Interviewer: What is the target?

Designer: A bacterial winged helix family transcriptional regulator, possibly just one domain of it. The site spans helices, neighbouring loops and part of a strand.

Interviewer: The target reads: MGKVMILSFSEDEEDVCQRMLQIISESPRFEGCNVLQVEKHLSIGGMKLNLAEKNVVIHGAEVMLTNREFEILYLLAQSPGRVFSKEQIYDIVWQEPYSGDYNIVMSHIRHIREKIEDNPGKPLYCRTAN

The binder, a nanobody, starts as: QVQLVESGGGLVQAGGSLRLSCAASGSIFRILEMGWYRQAPGKQRELVAVISSSGRTNYADSVEGRSTISSDNAKNTVYLQLSSLKPEDTAVYYCNAIVRSEGLGGLPPLYWGQGTQVTVSS

In silico complex, binder last:
Amino acid sequence: MGKVMILSFSEDEEDVCQRMLQIISESPRFEGCNVLQVEKHLSIGGMKLNLAEKNVVIHGAEVMLTNREFEILYLLAQSPGRVFSKEQIYDIVWQEPYSGDYNIVMSHIRHIREKIEDNPGKPLYCRTAN
Amino acid sequence: QVQLVESGGGLVQAGGSLRLSCAASGSIFRILEMGWYRQAPGKQRELVAVISSSGRTNYADSVEGRSTISSDNAKNTVYLQLSSLKPEDTAVYYCNAIVRSEGLGGLPPLYWGQGTQVTVSS
């Protein structure tokens, strides 16, 4: 009689997940393990992005972003330290060849900064190249 | 669900050239950007070059004029040609890709390769 087990691990339980996978790997007859990566949130400094709900918490306070604003922030958060140009942001977030005014990107950036940065003129999280 | 495999690293004499390759495989709907980064011992990982799906490129100042990034979109593969290599180019070179996915509500996750060692002897 066979059994099926489905387990869900939070980000702070990754060590438990890895220990269980190691036990399974030491059992060469066991072939029925599938691991799905469920990326539910992304944390950078005092900012936490909930990927399923597309919301942001900064220093414990929820910040409301539009869907497009969240997509841009998510892109930046995945590559800490990298400074993106507005053209790069457009190509990745709009996912189409550019056919218009890149200033739409900078308008979204300004709105994000006003919502999440302590000093929008000297951003910590939402940084772009000229 | 996406795997990146770098190749083409190795030992080369100063002044020489190398061509690095990175192939993406797995559940790929569309690659939006691929890129190369490097990390020397004791240093932070730094951008080397990126290429978008539209062919737009960007290079770090340290390699501009000595490197060319290109892609073969049919093979989901990116290449980095390095020339006039210097000992300070010694590093582990990592490929990454930003991939459009059906998951995460259309958010495009970033994937990294395991890296390939480039060593430039004087």

What are we judging from?

Designer: Every structure and outcome here is predicted, and none is measured. Each mutant is compared with the working design, the best so far. Swaps are always in the binder, and numbering runs sequentially along each chain.

Interviewer: What about L32F, I98V and P108L?

Designer: Leu32 rests on target Ile92 and Gln95, Ile98 on Ile92, and Pro108 on Tyr74, its backbone bonding to Gln78. The mutant comes out far behind in the prediction, with no reliable pose. Packing around Ile92 may suffer, but no single swap can be blamed.

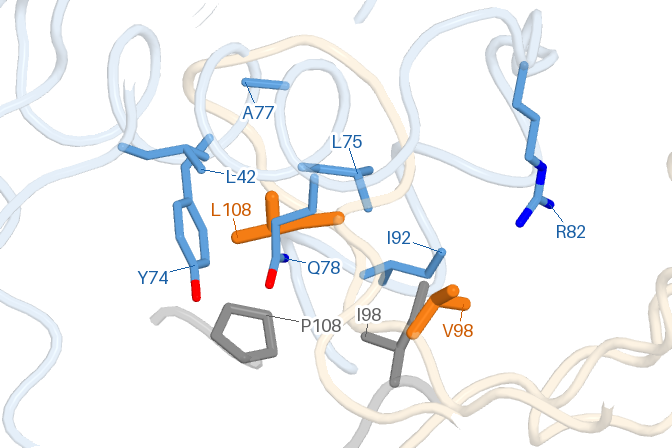
P108L and I98V overlaid on the earlier pose near target Tyr74, Gln78 and Ile92, with old side chains gray, new ones orange and target residues blue. Only one of the repeated predictions is pictured each time, with dashes for its possible hydrogen bonds; the description keeps to bonds found in a majority of the models.

Interviewer: And G103V with L110P?

Designer: Gly103 has no lasting contact, while Leu110 packs against target Gln78 and bonds to it through the backbone. This comes out behind. The binder shifts, Val103 finds no partner, and Pro110 keeps only the packing, probably because proline has no backbone NH to donate.

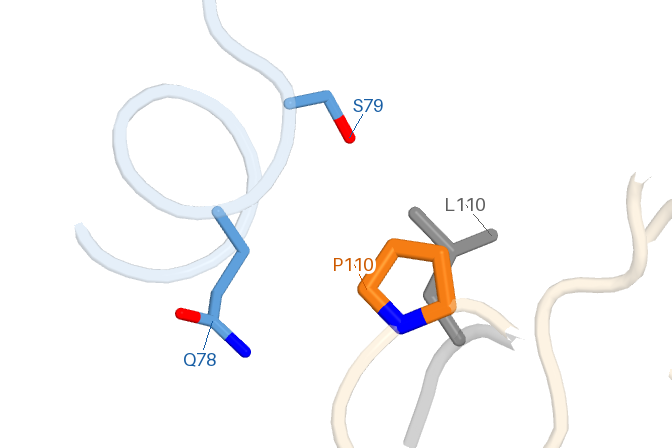
L110P by target Gln78 and Ser79, with the old binder overlaid on the new pose.

Interviewer: R56E and R100E?

Designer: Arg56 lies against target Glu87, forms a salt bridge with Asp91 and hydrogen-bonds to Tyr102. Arg100 bonds to Gln95. The prediction puts this far behind, without a dependable pose. Glu56 would face acidic side chains, so repulsion is plausible.

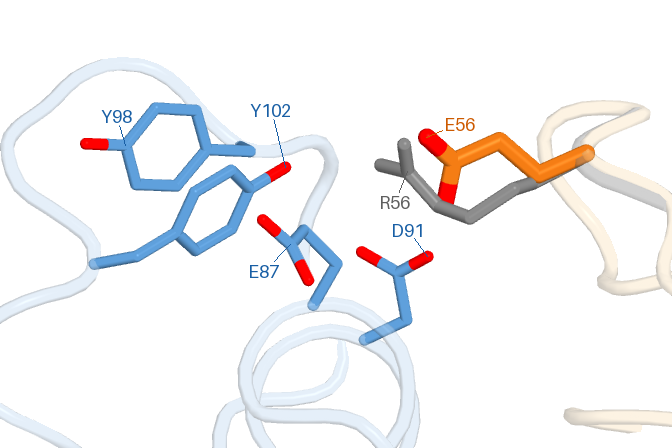
R56E overlaid on the earlier pose near target Glu87, Asp91 and Tyr102.

Interviewer: What of R56Y with P109N?

Designer: Arg56 has those same partners, and Pro109 grazes target Tyr74 and Gln78. It comes out level. Tyr56 only brushes the target, but Asn109 hydrogen-bonds to Tyr74 and binder Arg100 pairs with Glu71. Gains may offset losses, so the working design stands.

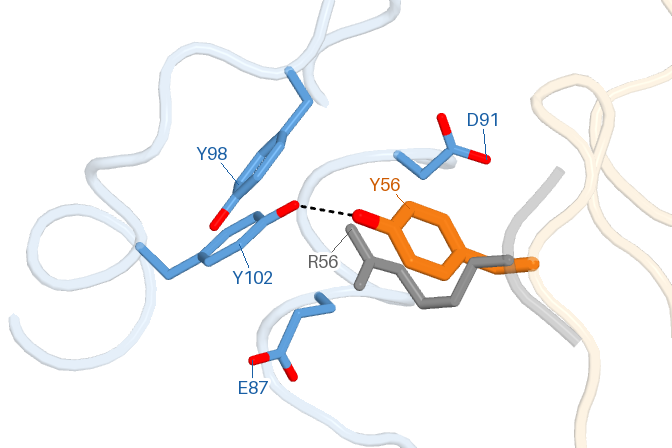
R56Y beside target Glu87, Asp91, Tyr98 and Tyr102.

Interviewer: S54R and G105N?

Designer: Binder Ser54 hardly reaches target Asp91, and Gly105's backbone bonds to target Lys54. The mutant comes out ahead and becomes the working design. Arg54 forms a salt bridge with Asp91 and bonds to Glu96's backbone, a long positive side chain suiting an acidic patch. Asn105 keeps the Lys54 bond and adds one to Ala52's backbone. Either swap could be responsible.

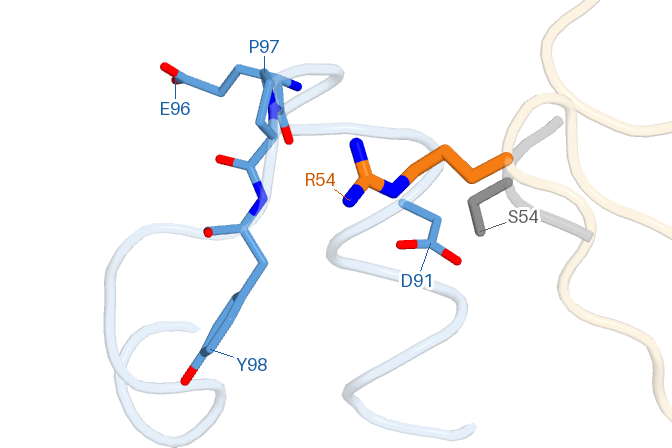
S54R near target Asp91, Glu96 and Pro97.

Interviewer: Suppose we take R54E with R100E?

Designer: Arg54 holds target Asp91 and Glu96, while Arg100 now just skims Gln95. This lands far behind in the prediction, and no convincing pose emerges. Again, added negative charge probably meets an acidic surface.

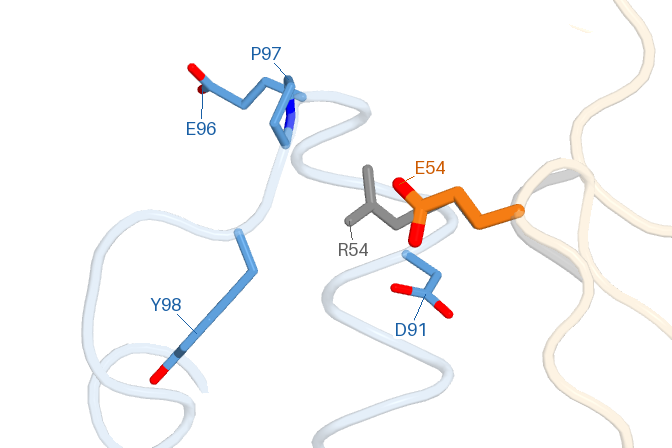
R54E overlaid on the earlier pose near target Asp91 and Glu96.

Interviewer: L32H, R56W and N105F?

Designer: Leu32 contacts target Ile92 and Gln95; Arg56 contacts Glu87, Asp91 and Tyr102; Asn105 contacts Ala52 and Lys54. The mutant comes out far behind, its placement uncertain. Rings might crowd these positions or sacrifice polar bonds, but there are no trustworthy contacts to tell us.

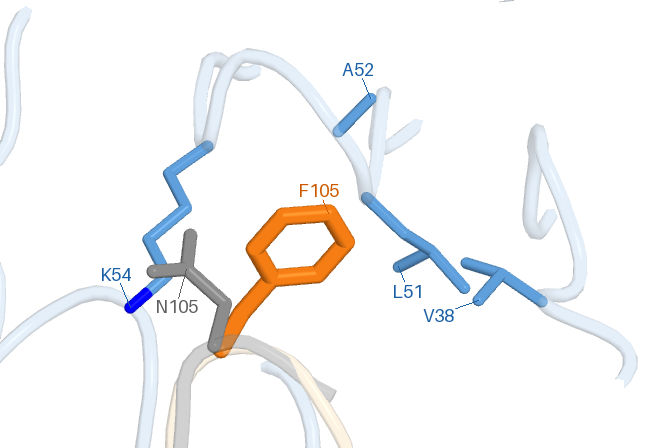
N105F near target Leu51, Ala52 and Lys54.

Interviewer: How about R56T with L110P?

Designer: Arg56 pairs with target Asp91, and Leu110's backbone bonds to Gln78. The pair falls far behind in the prediction. Thr56 still hydrogen-bonds to Asp91, but the binder shifts, and both Pro110 and Pro108 lack their former Gln78 bonds. Proline at 110 has again accompanied a shifted pose, making it a suspect.

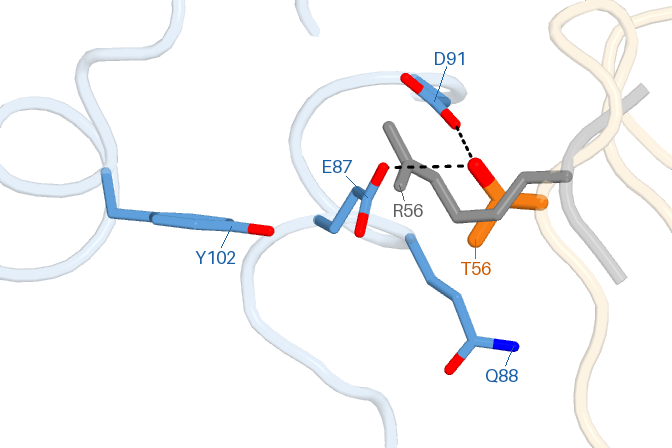
R56T near target Glu87, Asp91 and Tyr102.

Interviewer: R54Y, L107M and P109K?

Designer: Arg54 engages target Asp91 and Glu96. Leu107 nestles against target Leu51, Lys54, Phe70 and Tyr74, and Pro109 grazes Tyr74 and Gln78. This comes out behind. Tyr54 lies along target Gln95 to Pro97 without a salt bridge, Met107 leaves Leu51 and Lys54, and Lys109 adds little. Binder Asn105 also loses its hydrogen bonds, so the new contacts apparently fail to compensate.

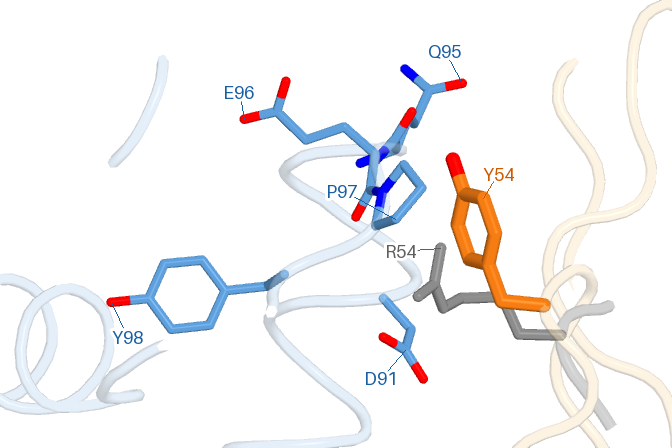
R54Y near target Asp91, Gln95, Glu96 and Pro97.

Interviewer: L104M and P109T?

Designer: Leu104 has no consistent partner, and Pro109 only brushes target Tyr74 and Gln78. The prediction puts this ahead, and both swaps carry forward. Met104 packs against target Lys40, and Thr109 hydrogen-bonds to Tyr74. Binder Arg100 gains bonds to Glu71 and Val93's backbone, and Ile98 reaches Leu75. Asn109 also bonded to Tyr74, so a small polar residue seems to suit that position.

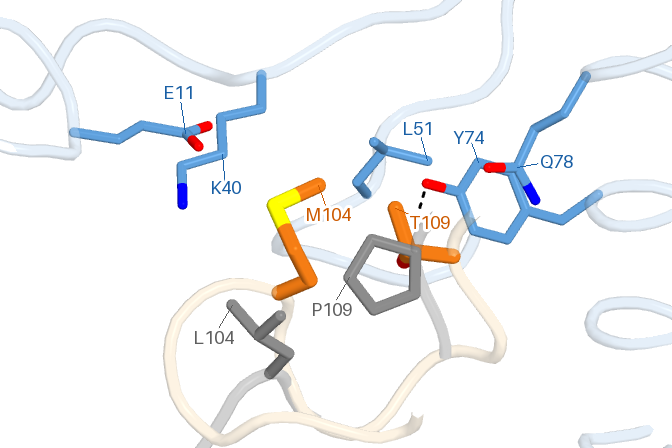
L104M and P109T near target Lys40, Tyr74 and Gln78.

Interviewer: What happens with E33Q and S52D?

Designer: Glu33 forms a salt bridge with target Arg82, and Ser52 hydrogen-bonds to Asp91. It comes out behind. Gln33 keeps only a hydrogen bond, Asp52 puts negative charge beside Asp91, and binder Arg54 loses its Glu96 bond. Both swaps plausibly worsen the charge match.

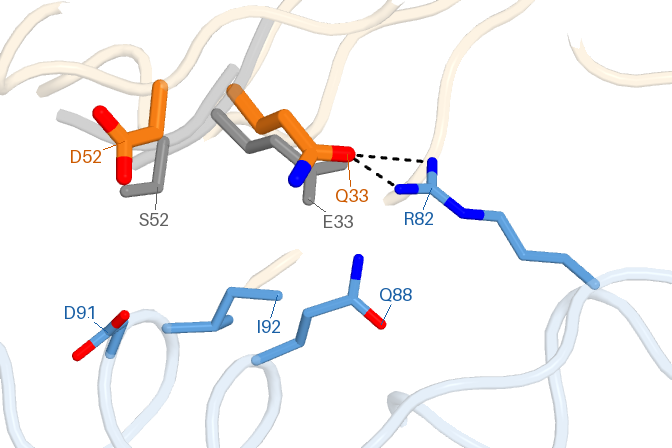
E33Q and S52D near target Arg82 and Asp91.

Interviewer: R56N and N105S?

Designer: Arg56 contacts target Glu87, Asp91 and Tyr102. Asn105 bonds to the backbone of target Leu51 and Ala52 and leans on Lys54. The prediction is about even, so neither swap is kept. Asn56 hydrogen-bonds to Asp91, while Ser105 makes only glancing contact. The lost contacts don't explain the tie, though Arg56 appears replaceable.

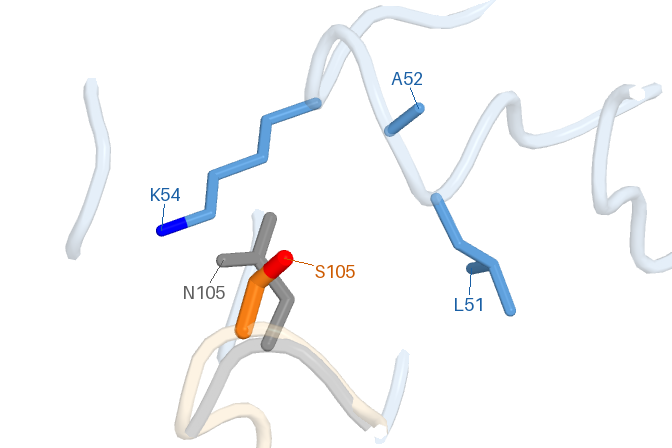
N105S beside target Leu51, Ala52 and Lys54.

Interviewer: G103S, G106N and L110M?

Designer: Gly103's backbone now bonds to target Lys40, Gly106 skims Glu71, and Leu110 holds Gln78. This mutant comes out ahead and becomes the working design. Ser103 and Asn106 contact what the glycines did. Met110 keeps the Gln78 bond and extends onto Ser79 and Phe84, while binder Tyr37 bonds to Arg82. Wider packing may help, as may a stiffer loop with fewer glycines.

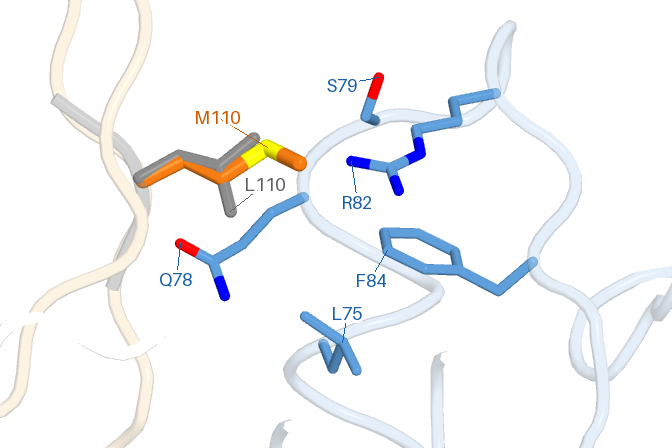
L110M near target Gln78, Ser79 and Phe84.

Interviewer: And L32I with I98R?

Designer: Leu32 touches target Ile92 and Gln95, while Ile98 sits against Leu75, Phe84 and Ile92. The result is far behind in the prediction. Ile32 keeps the same partners. Arg98 bonds to Gln78 and Ser79 but abandons Phe84 and Ile92 and approaches the positive Arg82. Charge in that hydrophobic patch is the likelier cause.

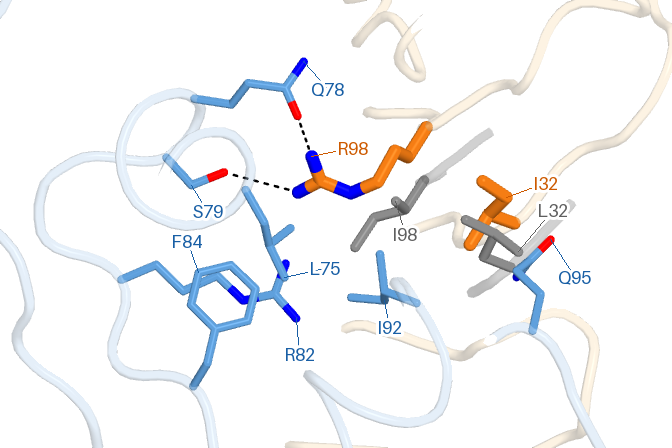
I98R and L32I near target Leu75, Arg82, Phe84 and Ile92.

Interviewer: S103R and P108L?

Designer: Ser103's backbone bonds to target Lys40. Pro108 rests on Glu71, its backbone bonding to Gln78. This comes out far behind. Arg103 turns to target Asp12, and Leu108 packs against Ile92 and Val93, keeping the Gln78 bond. Binder Thr109 loses its Tyr74 bond and Arg100 its Val93 bond, suggesting proline may help shape the loop.

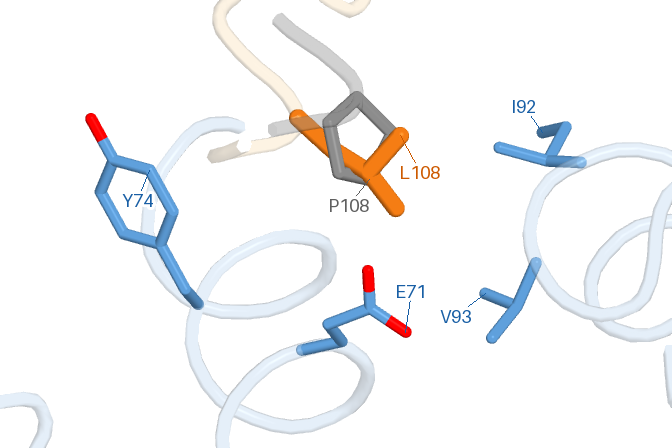
P108L near target Glu71, Tyr74, Ile92 and Val93.

Interviewer: V50W and L107I?

Designer: Val50 packs against target Arg82, and Leu107 against Leu51, Lys54, Phe70 and Tyr74. The prediction leaves this far behind. Ile107 retains those partners, while Trp50 lies on Gln88 instead. Binder Asn58 loses its Gln88 bond and Thr109 its Tyr74 bond. Tryptophan's bulk may be responsible, though isoleucine's different branching could matter too.

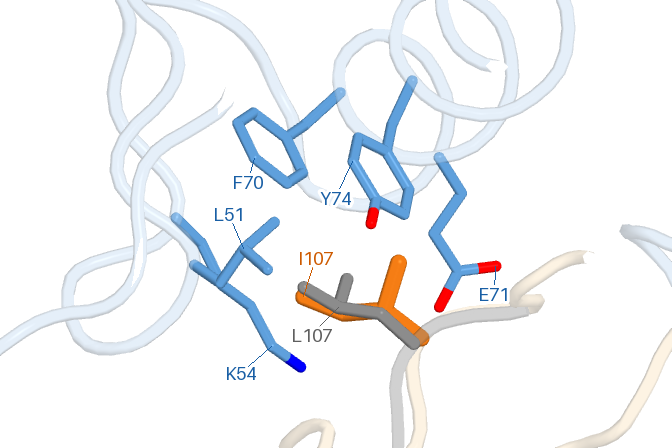
L107I among target Leu51, Lys54, Phe70 and Tyr74.

Interviewer: Which design is best overall?

Designer: The one carrying S54R, G103S, L104M, G105N, G106N, P109T and L110M. It comes out far ahead of the start, with a confidently predicted interface.

Its sequence is: QVQLVESGGGLVQAGGSLRLSCAASGSIFRILEMGWYRQAPGKQRELVAVISSRGRTNYADSVEGRSTISSDNAKNTVYLQLSSLKPEDTAVYYCNAIVRSESMNNLPTMYWGQGTQVTVSS

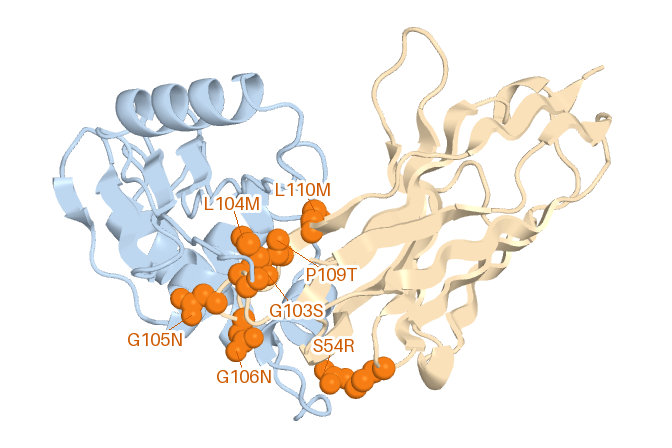
The final complex, with the target pale blue, the binder pale orange and the changed side chains as orange spheres.

Interviewer: So what does this target want?

Designer: The predictions favor matched charges: binder Arg54 and Arg56 toward target Asp91, Arg100 toward Glu71, and Glu33 toward Arg82. Position 56 has some latitude, since mutants with tyrosine or asparagine there came out level.

They favor moderately sized hydrophobic residues too: binder Leu32 and Ile98 around target Ile92, Val50 against Arg82, Leu107 against Leu51, Phe70 and Tyr74, and Met110 reaching Phe84. Small polar residues supply hydrogen bonds, Thr109 to target Tyr74 and, perhaps less essentially, Asn105 to the Leu51 and Ala52 backbone. The backbone of Pro108 and Met110 holds target Gln78.

They disfavor acidic residues at binder positions 52, 54, 56 and 100, arginine at 98, proline at 110, leucine at 108, and rings at 32 or 50. Since every mutant combines swaps, these preferences remain inferences about predicted binding.